A long, exposed helix gives a binder little to enclose: its nonpolar side chains lie among charged and amide groups, so covering the former means accommodating the latter. The target here, an IS3/IS911 family transposase protein from Alicyclobacillaceae, presents such a helix near its C-terminus.

Target sequence: MTQKYDKEFKLHAVELALESDRPASEVARDLGISPKSLYGWIAKYREDPDHPFVGSGHLRPDAQAQRDLERENRRLREENEILKKAVRIFTHDRK

The starting design is a three-helix minibinder of 83 residues: MSEKEKIEKEIEKLKKEQEELKKELEVLMEEYIKQPAEGERLILKRNAEIAYNILKKGSSTRLFVLALKYFIYLYEKVMEKEQ

In silico complex, binder last:
């Protein structure tokens, strides 16, 4: 089976690479993907007007802080659901 | 309590739960990747190893979860074929 990446995986990989203090090549190696592929995804998503990666906070600082907390809360909930699903898979597929 | 304080408390609870889940996964994944694998399950083992190495390096949880999401996607594809 050849590996195939969907749009959401690519978007999240790009977001992690751009938000990280680490070089994008190191992020790619950790994920087991080619650095060249990740560079291409970064370039493509920077050109997409629906995905601004620069800090485009047009809200006041206090309103921005509230939205940042809500995003972190949602992210943590989504991440924990993925972790729980992985626990179930590794528990049941051990046989 | 303000809404900000309620959200901050929930965030702290979620972070603690997340660390507990990561500790559980470290044990389960170590056992999983030790099993021999063939065919399409070799892809599953290799991608589980990728996620496991991210976890062991102490890299960000966001990176670990992303690798796990890809593993889960592959796992579900393999399970569909085994039916």

All structures and binding effects described here, however plausible, are computed predictions rather than measurements. Each design mutates the template, meaning the best binder so far.

## Design 1

L63D replaces a leucine in binder helix 3 that rests against target L16, D30 and L31. Predicted affinity is higher, and this design becomes the template. The aspartate only grazes target E19, and binder I54, R62 and Y70 also lose contacts with the target's N-terminal region. Lost contacts do not readily explain a gain, although engaging that region may compete with a good fit along the long helix.

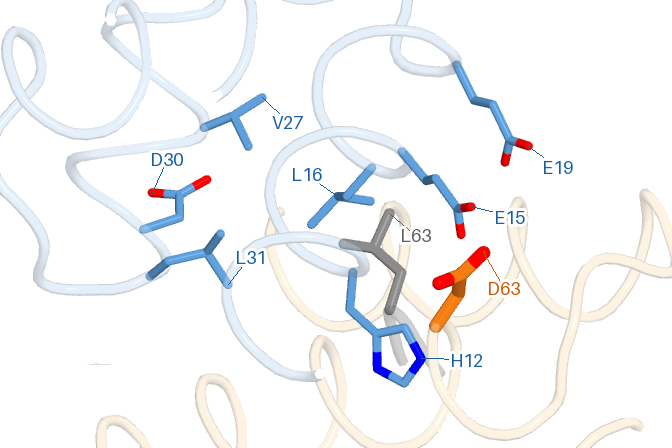
L63D near target L16, E19, D30 and L31, with the old side chain gray, the new one orange and target residues blue. Each close-up shows one of several predicted models, with close polar atoms joined by dashes; the text follows the consensus of the predictions, so the two can differ.

## Design 2

E24I alters a helix 1 glutamate lying against target V87. Predicted affinity is essentially unchanged, and the template stays. Isoleucine meets the same valine, so extra hydrophobicity apparently adds little here.

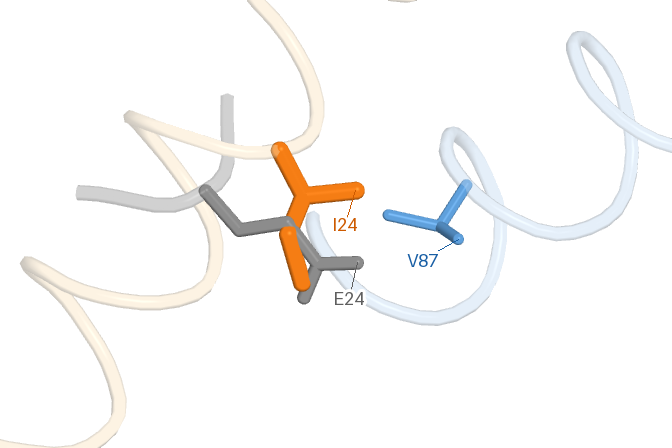
E24I beside target V87.

## Design 3

In helix 3, K69L replaces a lysine that contacts target I82. The design is expected to bind about as well as the template and is set aside. Leucine keeps that contact and reaches target F9, without evident benefit.

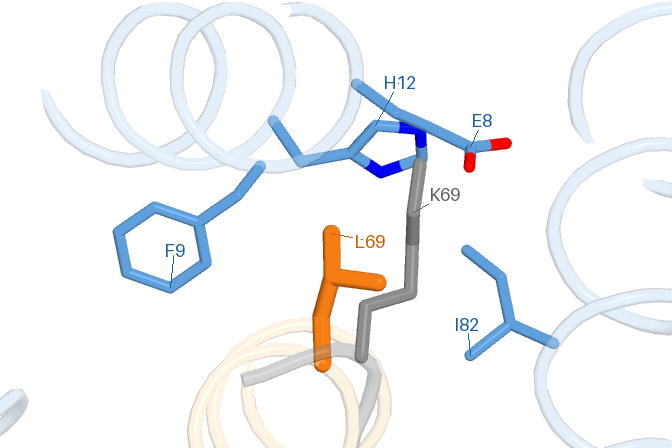
K69L with target F9, H12 and I82.

## Design 4

Q18T+L28Y+T61K+I72F spans helices 1 and 3. Binder Q18 hydrogen-bonds to target E79 and N80 and touches L83, while L28 covers target V87 and F90. Binder T61 grazes target E79, and I72 meets target K85, A86 and I89.

The result is expected to be a weaker binder and is dropped. Tyrosine trades target F90 for T91, lysine remains peripheral, and phenylalanine adds target I82. Threonine loses both hydrogen bonds, and binder E17 loses its bond to target N80. This thinned polar network is a plausible cause, though no mutation is isolated.

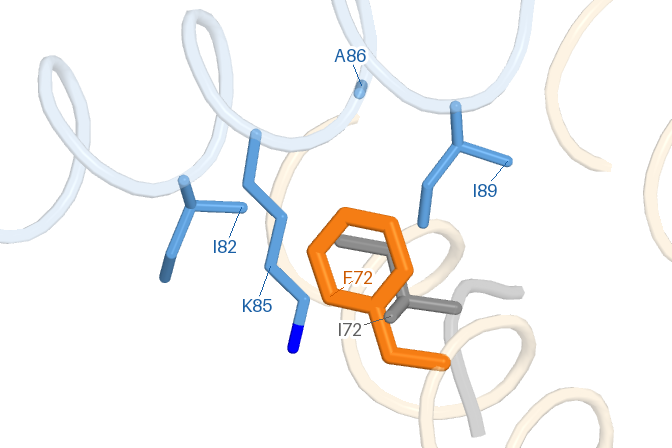
I72F among target I82, K85, A86 and I89.

## Design 5

N47K changes a helix 2 asparagine with no persistent target partner. Predicted affinity is similar, so the template stands. Lysine just brushes target L31, probably too lightly to matter.

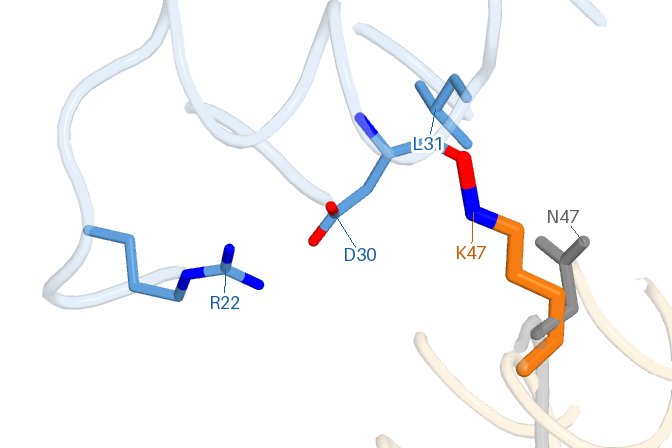
N47K near target R22, D30 and L31.

## Design 6

L14I+M29Y+R41V+I50L alters helices 1 and 2. Binder L14 contacts target L76 and R77, with a backbone hydrogen bond to N80. Binder M29 and I50 touch target F90 and D30, respectively, and R41 forms a salt bridge with target D93.

Predicted affinity is much lower, and the mutations are discarded. Tyrosine stays on target F90 and the new leucine shifts to target L31, but the salt bridges to target D93 and K84 disappear. Binder positions 14, 18 and 21 also lose interactions with target N80. These combined losses may account for the decline.

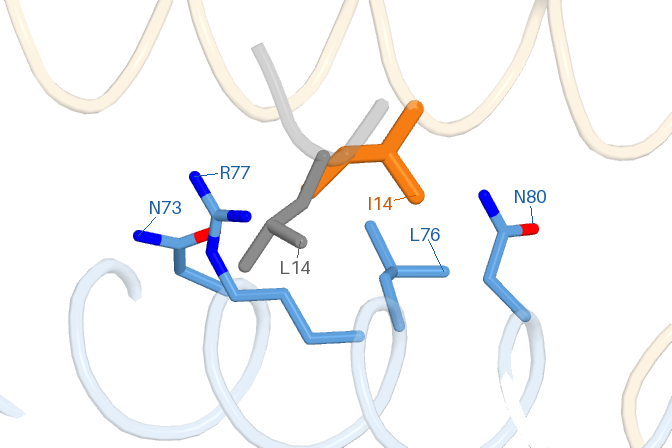
L14I with target N73, L76, R77 and N80.

## Design 7

S59N replaces a loop serine that makes no lasting target contact. Expected binding is about the same, and serine is retained. Asparagine likewise finds no partner, which probably explains the indifference.

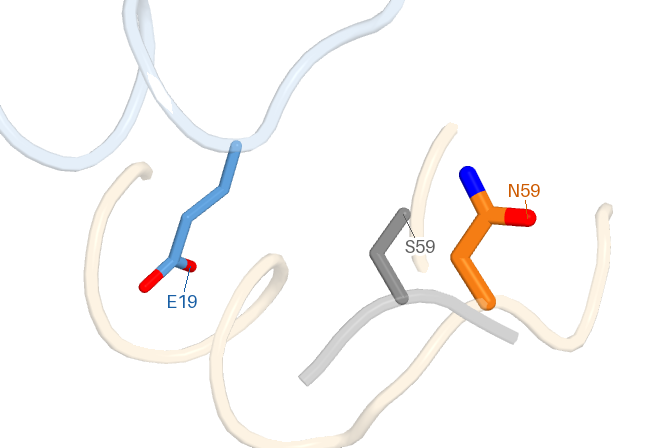
S59N near target E19.

## Design 8

In L25A+Y32S+R62V+L68F, the original helix 1 residue L25 sits among target L83, A86, V87 and F90, and Y32 meets target F90 and D93. In helix 3, R62 skims target R75 and E79, and L68 touches target A86.

This design is expected to be a weaker binder and is not kept. Alanine only grazes target V87, serine loses target D93, and valine remains marginal. Phenylalanine adds target I82 and L83, but perhaps cannot offset the packing lost from helix 1.

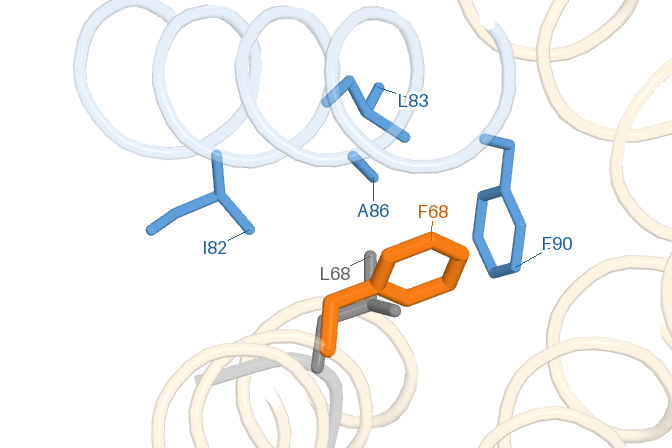
L68F with target I82, L83, A86 and F90.

## Design 9

Q35L+N47Q+R62A+D63M changes residues with little interface contact. Binder Q35, in a loop, and N47 have no stable partners, R62 skims target R75 and E79, and D63 grazes target E19.

Predicted affinity is lower, leaving the template in place. Methionine restores packing against target L16, D30 and L31, while the other new side chains make slight contact at most. This echoes design 1 in suggesting that nonpolar contact from position 63 is unhelpful, although the accompanying mutations may contribute.

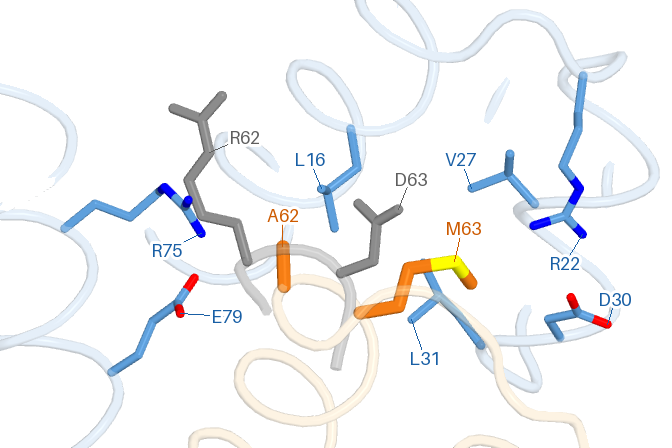
D63M+R62A near target L16, D30, L31, R75 and E79.

## Design 10

K15L+L28E+S59E+Y70D replaces a helix 1 lysine that pairs with target E72 and touches L76. Binder L28 covers target V87 and F90, S59 has no partner, and Y70 in helix 3 meets target L31.

Predicted affinity hardly moves, and none of the mutations is adopted. Leucine retains only target L76, and positions 59 and 70 lack steady contacts. Binder E28 touches target T91 and forms a salt bridge with R94, possibly balancing the losses.

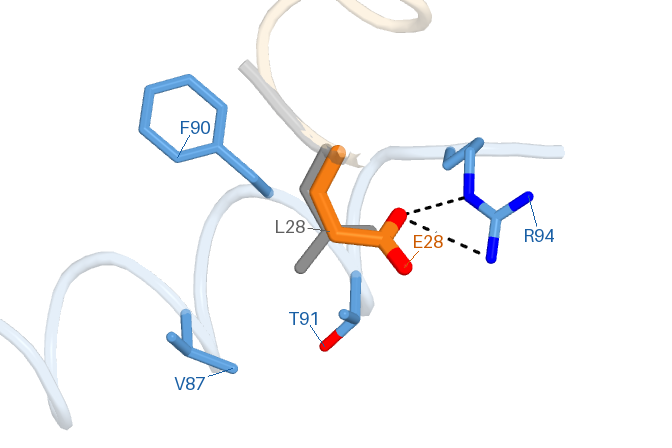
L28E with target V87, F90, T91 and R94.

## Design 11

I11M alters a helix 1 isoleucine nestled among target L69, E72, N73 and L76. The design is expected to be a comparable binder and is not carried forward. Methionine loses target L69, and binder K15 loses its salt bridge, but the remaining packing apparently suffices.

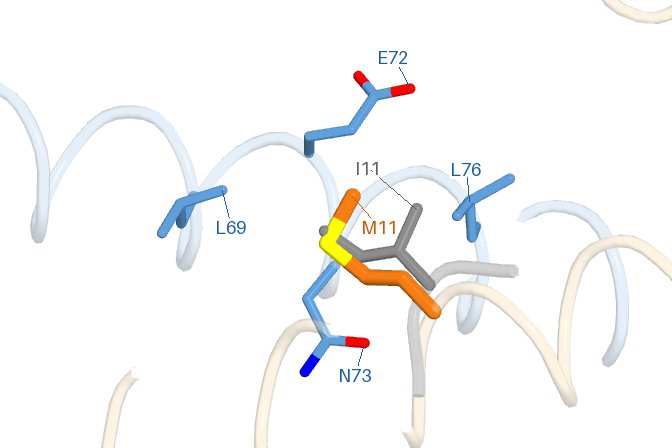
I11M among target L69, E72, N73 and L76.

## Design 12

I11V+E24N+M29V+A48W changes that same isoleucine, binder E24 beside target V87, and binder M29 and A48, which meet target F90 from helices 1 and 2. Predicted affinity is lower, so the template is retained. Binder V11 loses target L69, asparagine scarcely reaches target V87, and both F90 contacts persist. Reduced packing or crowding by tryptophan could be responsible, but the contacts do not settle this.

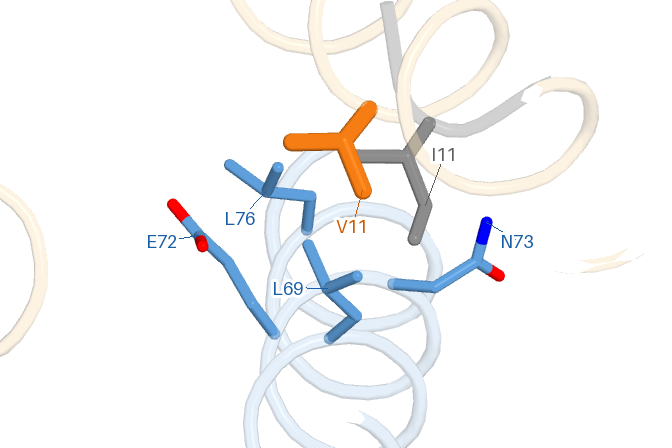
I11V among target L69, E72, N73 and L76.

## Design 13

E17D shortens a helix 1 glutamate that hydrogen-bonds to target N80 and forms a salt bridge with K84. With predicted affinity about level, glutamate stays. Aspartate merely brushes target N80, suggesting that these two bonds are dispensable when the surrounding interface is intact.

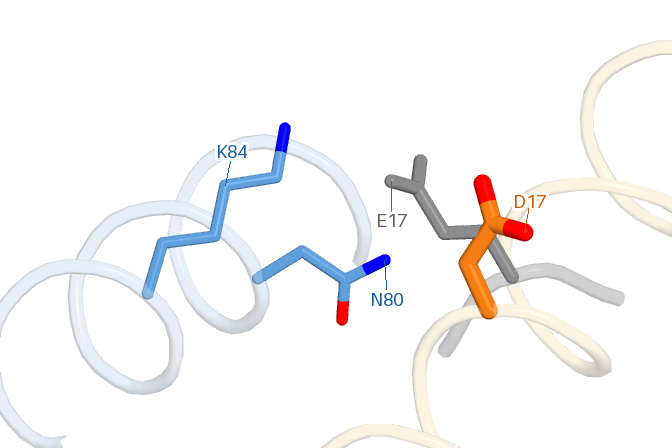
E17D beside target N80 and K84.

## Design 14

E17W+Q35V+T61Y+F71M again replaces the partner of target N80 and K84, along with the unengaged binder Q35. In helix 3, T61 grazes target E79, and F71 lies against target I89 and F90.

The design is expected to be a much weaker binder and is rejected. Tryptophan rests on target K84 without polar bonds, valine finds no partner, tyrosine meets target E79, and methionine loses target I89. Given design 13, added bulk or poorer helix 3 packing seems a likelier cause than the missing bonds alone.

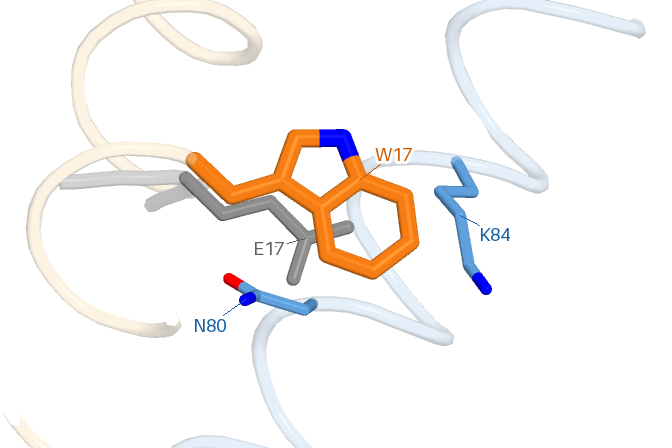
E17W beside target N80 and K84.

## Design 15

Early in helix 1, E8D shortens a glutamate touching target L69. Predicted affinity is comparable, and the template is unchanged. Aspartate hardly reaches that leucine, implying that the contact contributes little.

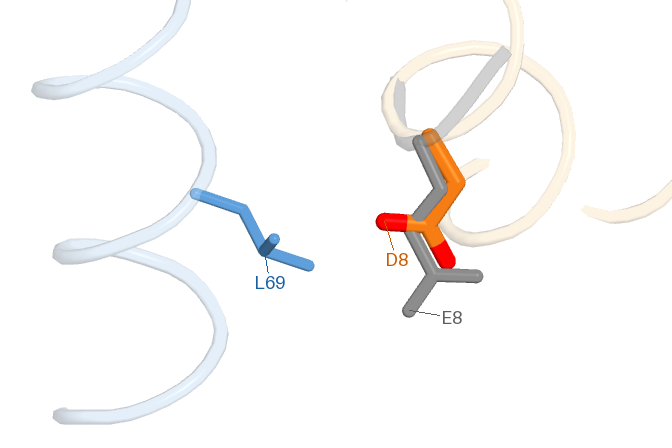
E8D near target L69, with the old binder superimposed on the new pose.

## Design 16

L28W enlarges the helix 1 leucine covering target V87 and F90. The design is expected to be neither a stronger nor a weaker binder, and leucine remains. Tryptophan keeps target F90 and exchanges V87 for T91, apparently an even trade.

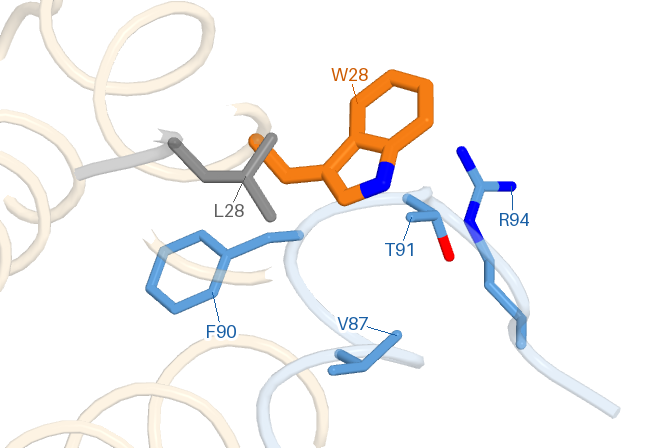
L28W with target V87, F90, T91 and R94.

## Design 17

L14A+E17M+E24Q+K69E revisits binder L14, which meets target L76, R77 and N80, and E17, which bonds to target N80 and K84. Binder E24 and K69 touch target V87 and I82, respectively.

Predicted affinity shows no clear change, and the template is kept. Alanine loses target R77 but preserves the backbone hydrogen bond to N80, against which methionine now rests. Glutamine grazes target V87, and glutamate keeps target I82. Comparison with design 6 hints that the backbone bond matters more than side-chain size at position 14.

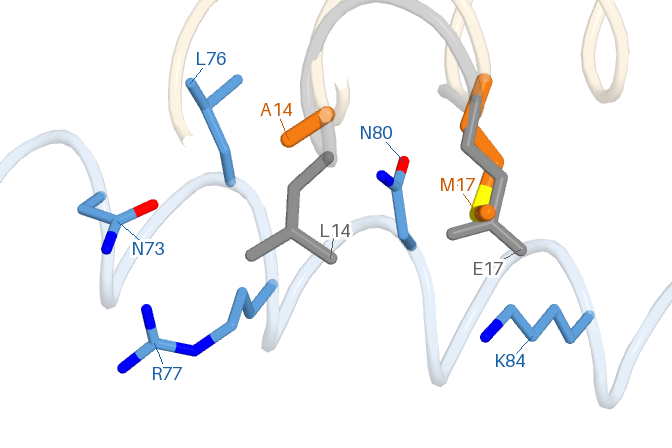
L14A+E17M with target L76, R77, N80 and K84.

## Design 18

E8R+K15Y+Y32W+Q35L runs along helix 1 into the following loop. Binder E8 touches target L69, K15 pairs with target E72 and contacts L76, Y32 meets target F90 and D93, and Q35 has no steady partner.

Predicted affinity is higher, and the design becomes the template. Arginine still contacts target L69. Tyrosine hydrogen-bonds to target E72 and R75 while covering L76, and tryptophan keeps target F90 while bonding to the backbone of D93. Leucine reaches target R94, which also gains a salt bridge from binder E31. Aromatic rings bearing polar groups plausibly suit this mixed surface, though no single mutation can be credited.

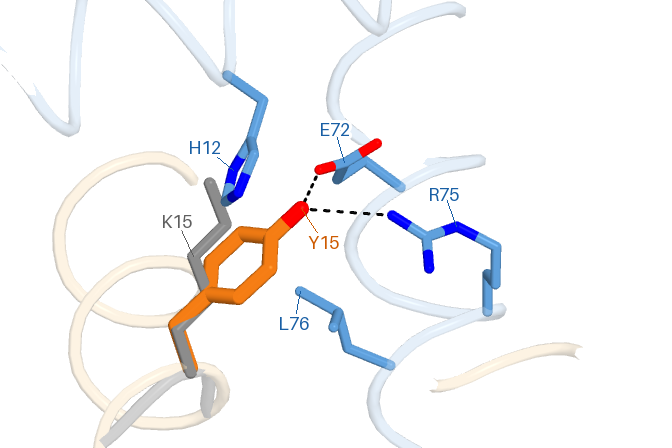
K15Y with target E72, R75 and L76, with the old binder superimposed on the new pose.

## The resulting binder

Design 18 is the best overall, carrying E8R+K15Y+Y32W+Q35L+L63D. It is expected to be a much stronger binder than the starting design, and its interface is modelled with confidence.

Final sequence: MSEKEKIRKEIEKLYKEQEELKKELEVLMEEWIKLPAEGERLILKRNAEIAYNILKKGSSTRDFVLALKYFIYLYEKVMEKEQ

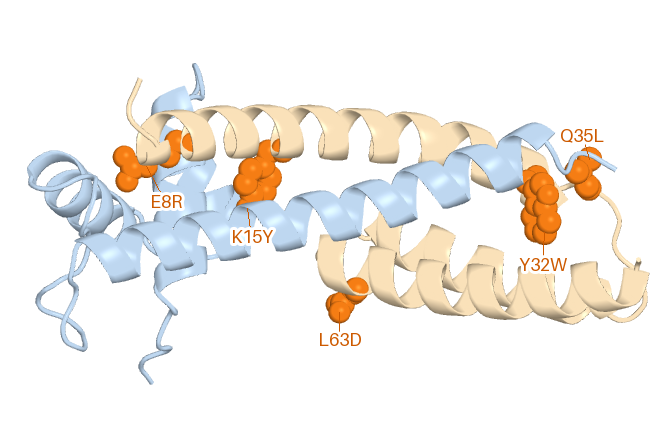
The final complex, with the target pale blue, the binder pale orange and side chains differing from the start as orange spheres.

The predictions favor a binder that follows the target's C-terminal helix. Nonpolar binder residues I11, L21, L25, V65, F71 and I72 cover the strip from target L69 to F90, while binder Q18 and the backbone hydrogen bond at position 14 engage target N80. As a group, hydrogen-bonding aromatics at binder positions 15 and 32, leucine at 35 and arginine at 8 raise predicted affinity. Aspartate is favored over leucine at 63, and positions 24, 28, 59 and 69 tolerate varied chemistry.

The predictions disfavor combinations that shrink binder I11 or L25, replace F71 while adding bulk at 17 and 61, or strip several interactions from target N80. They also argue against a nonpolar side chain at binder position 63 reaching for the target's N-terminal region.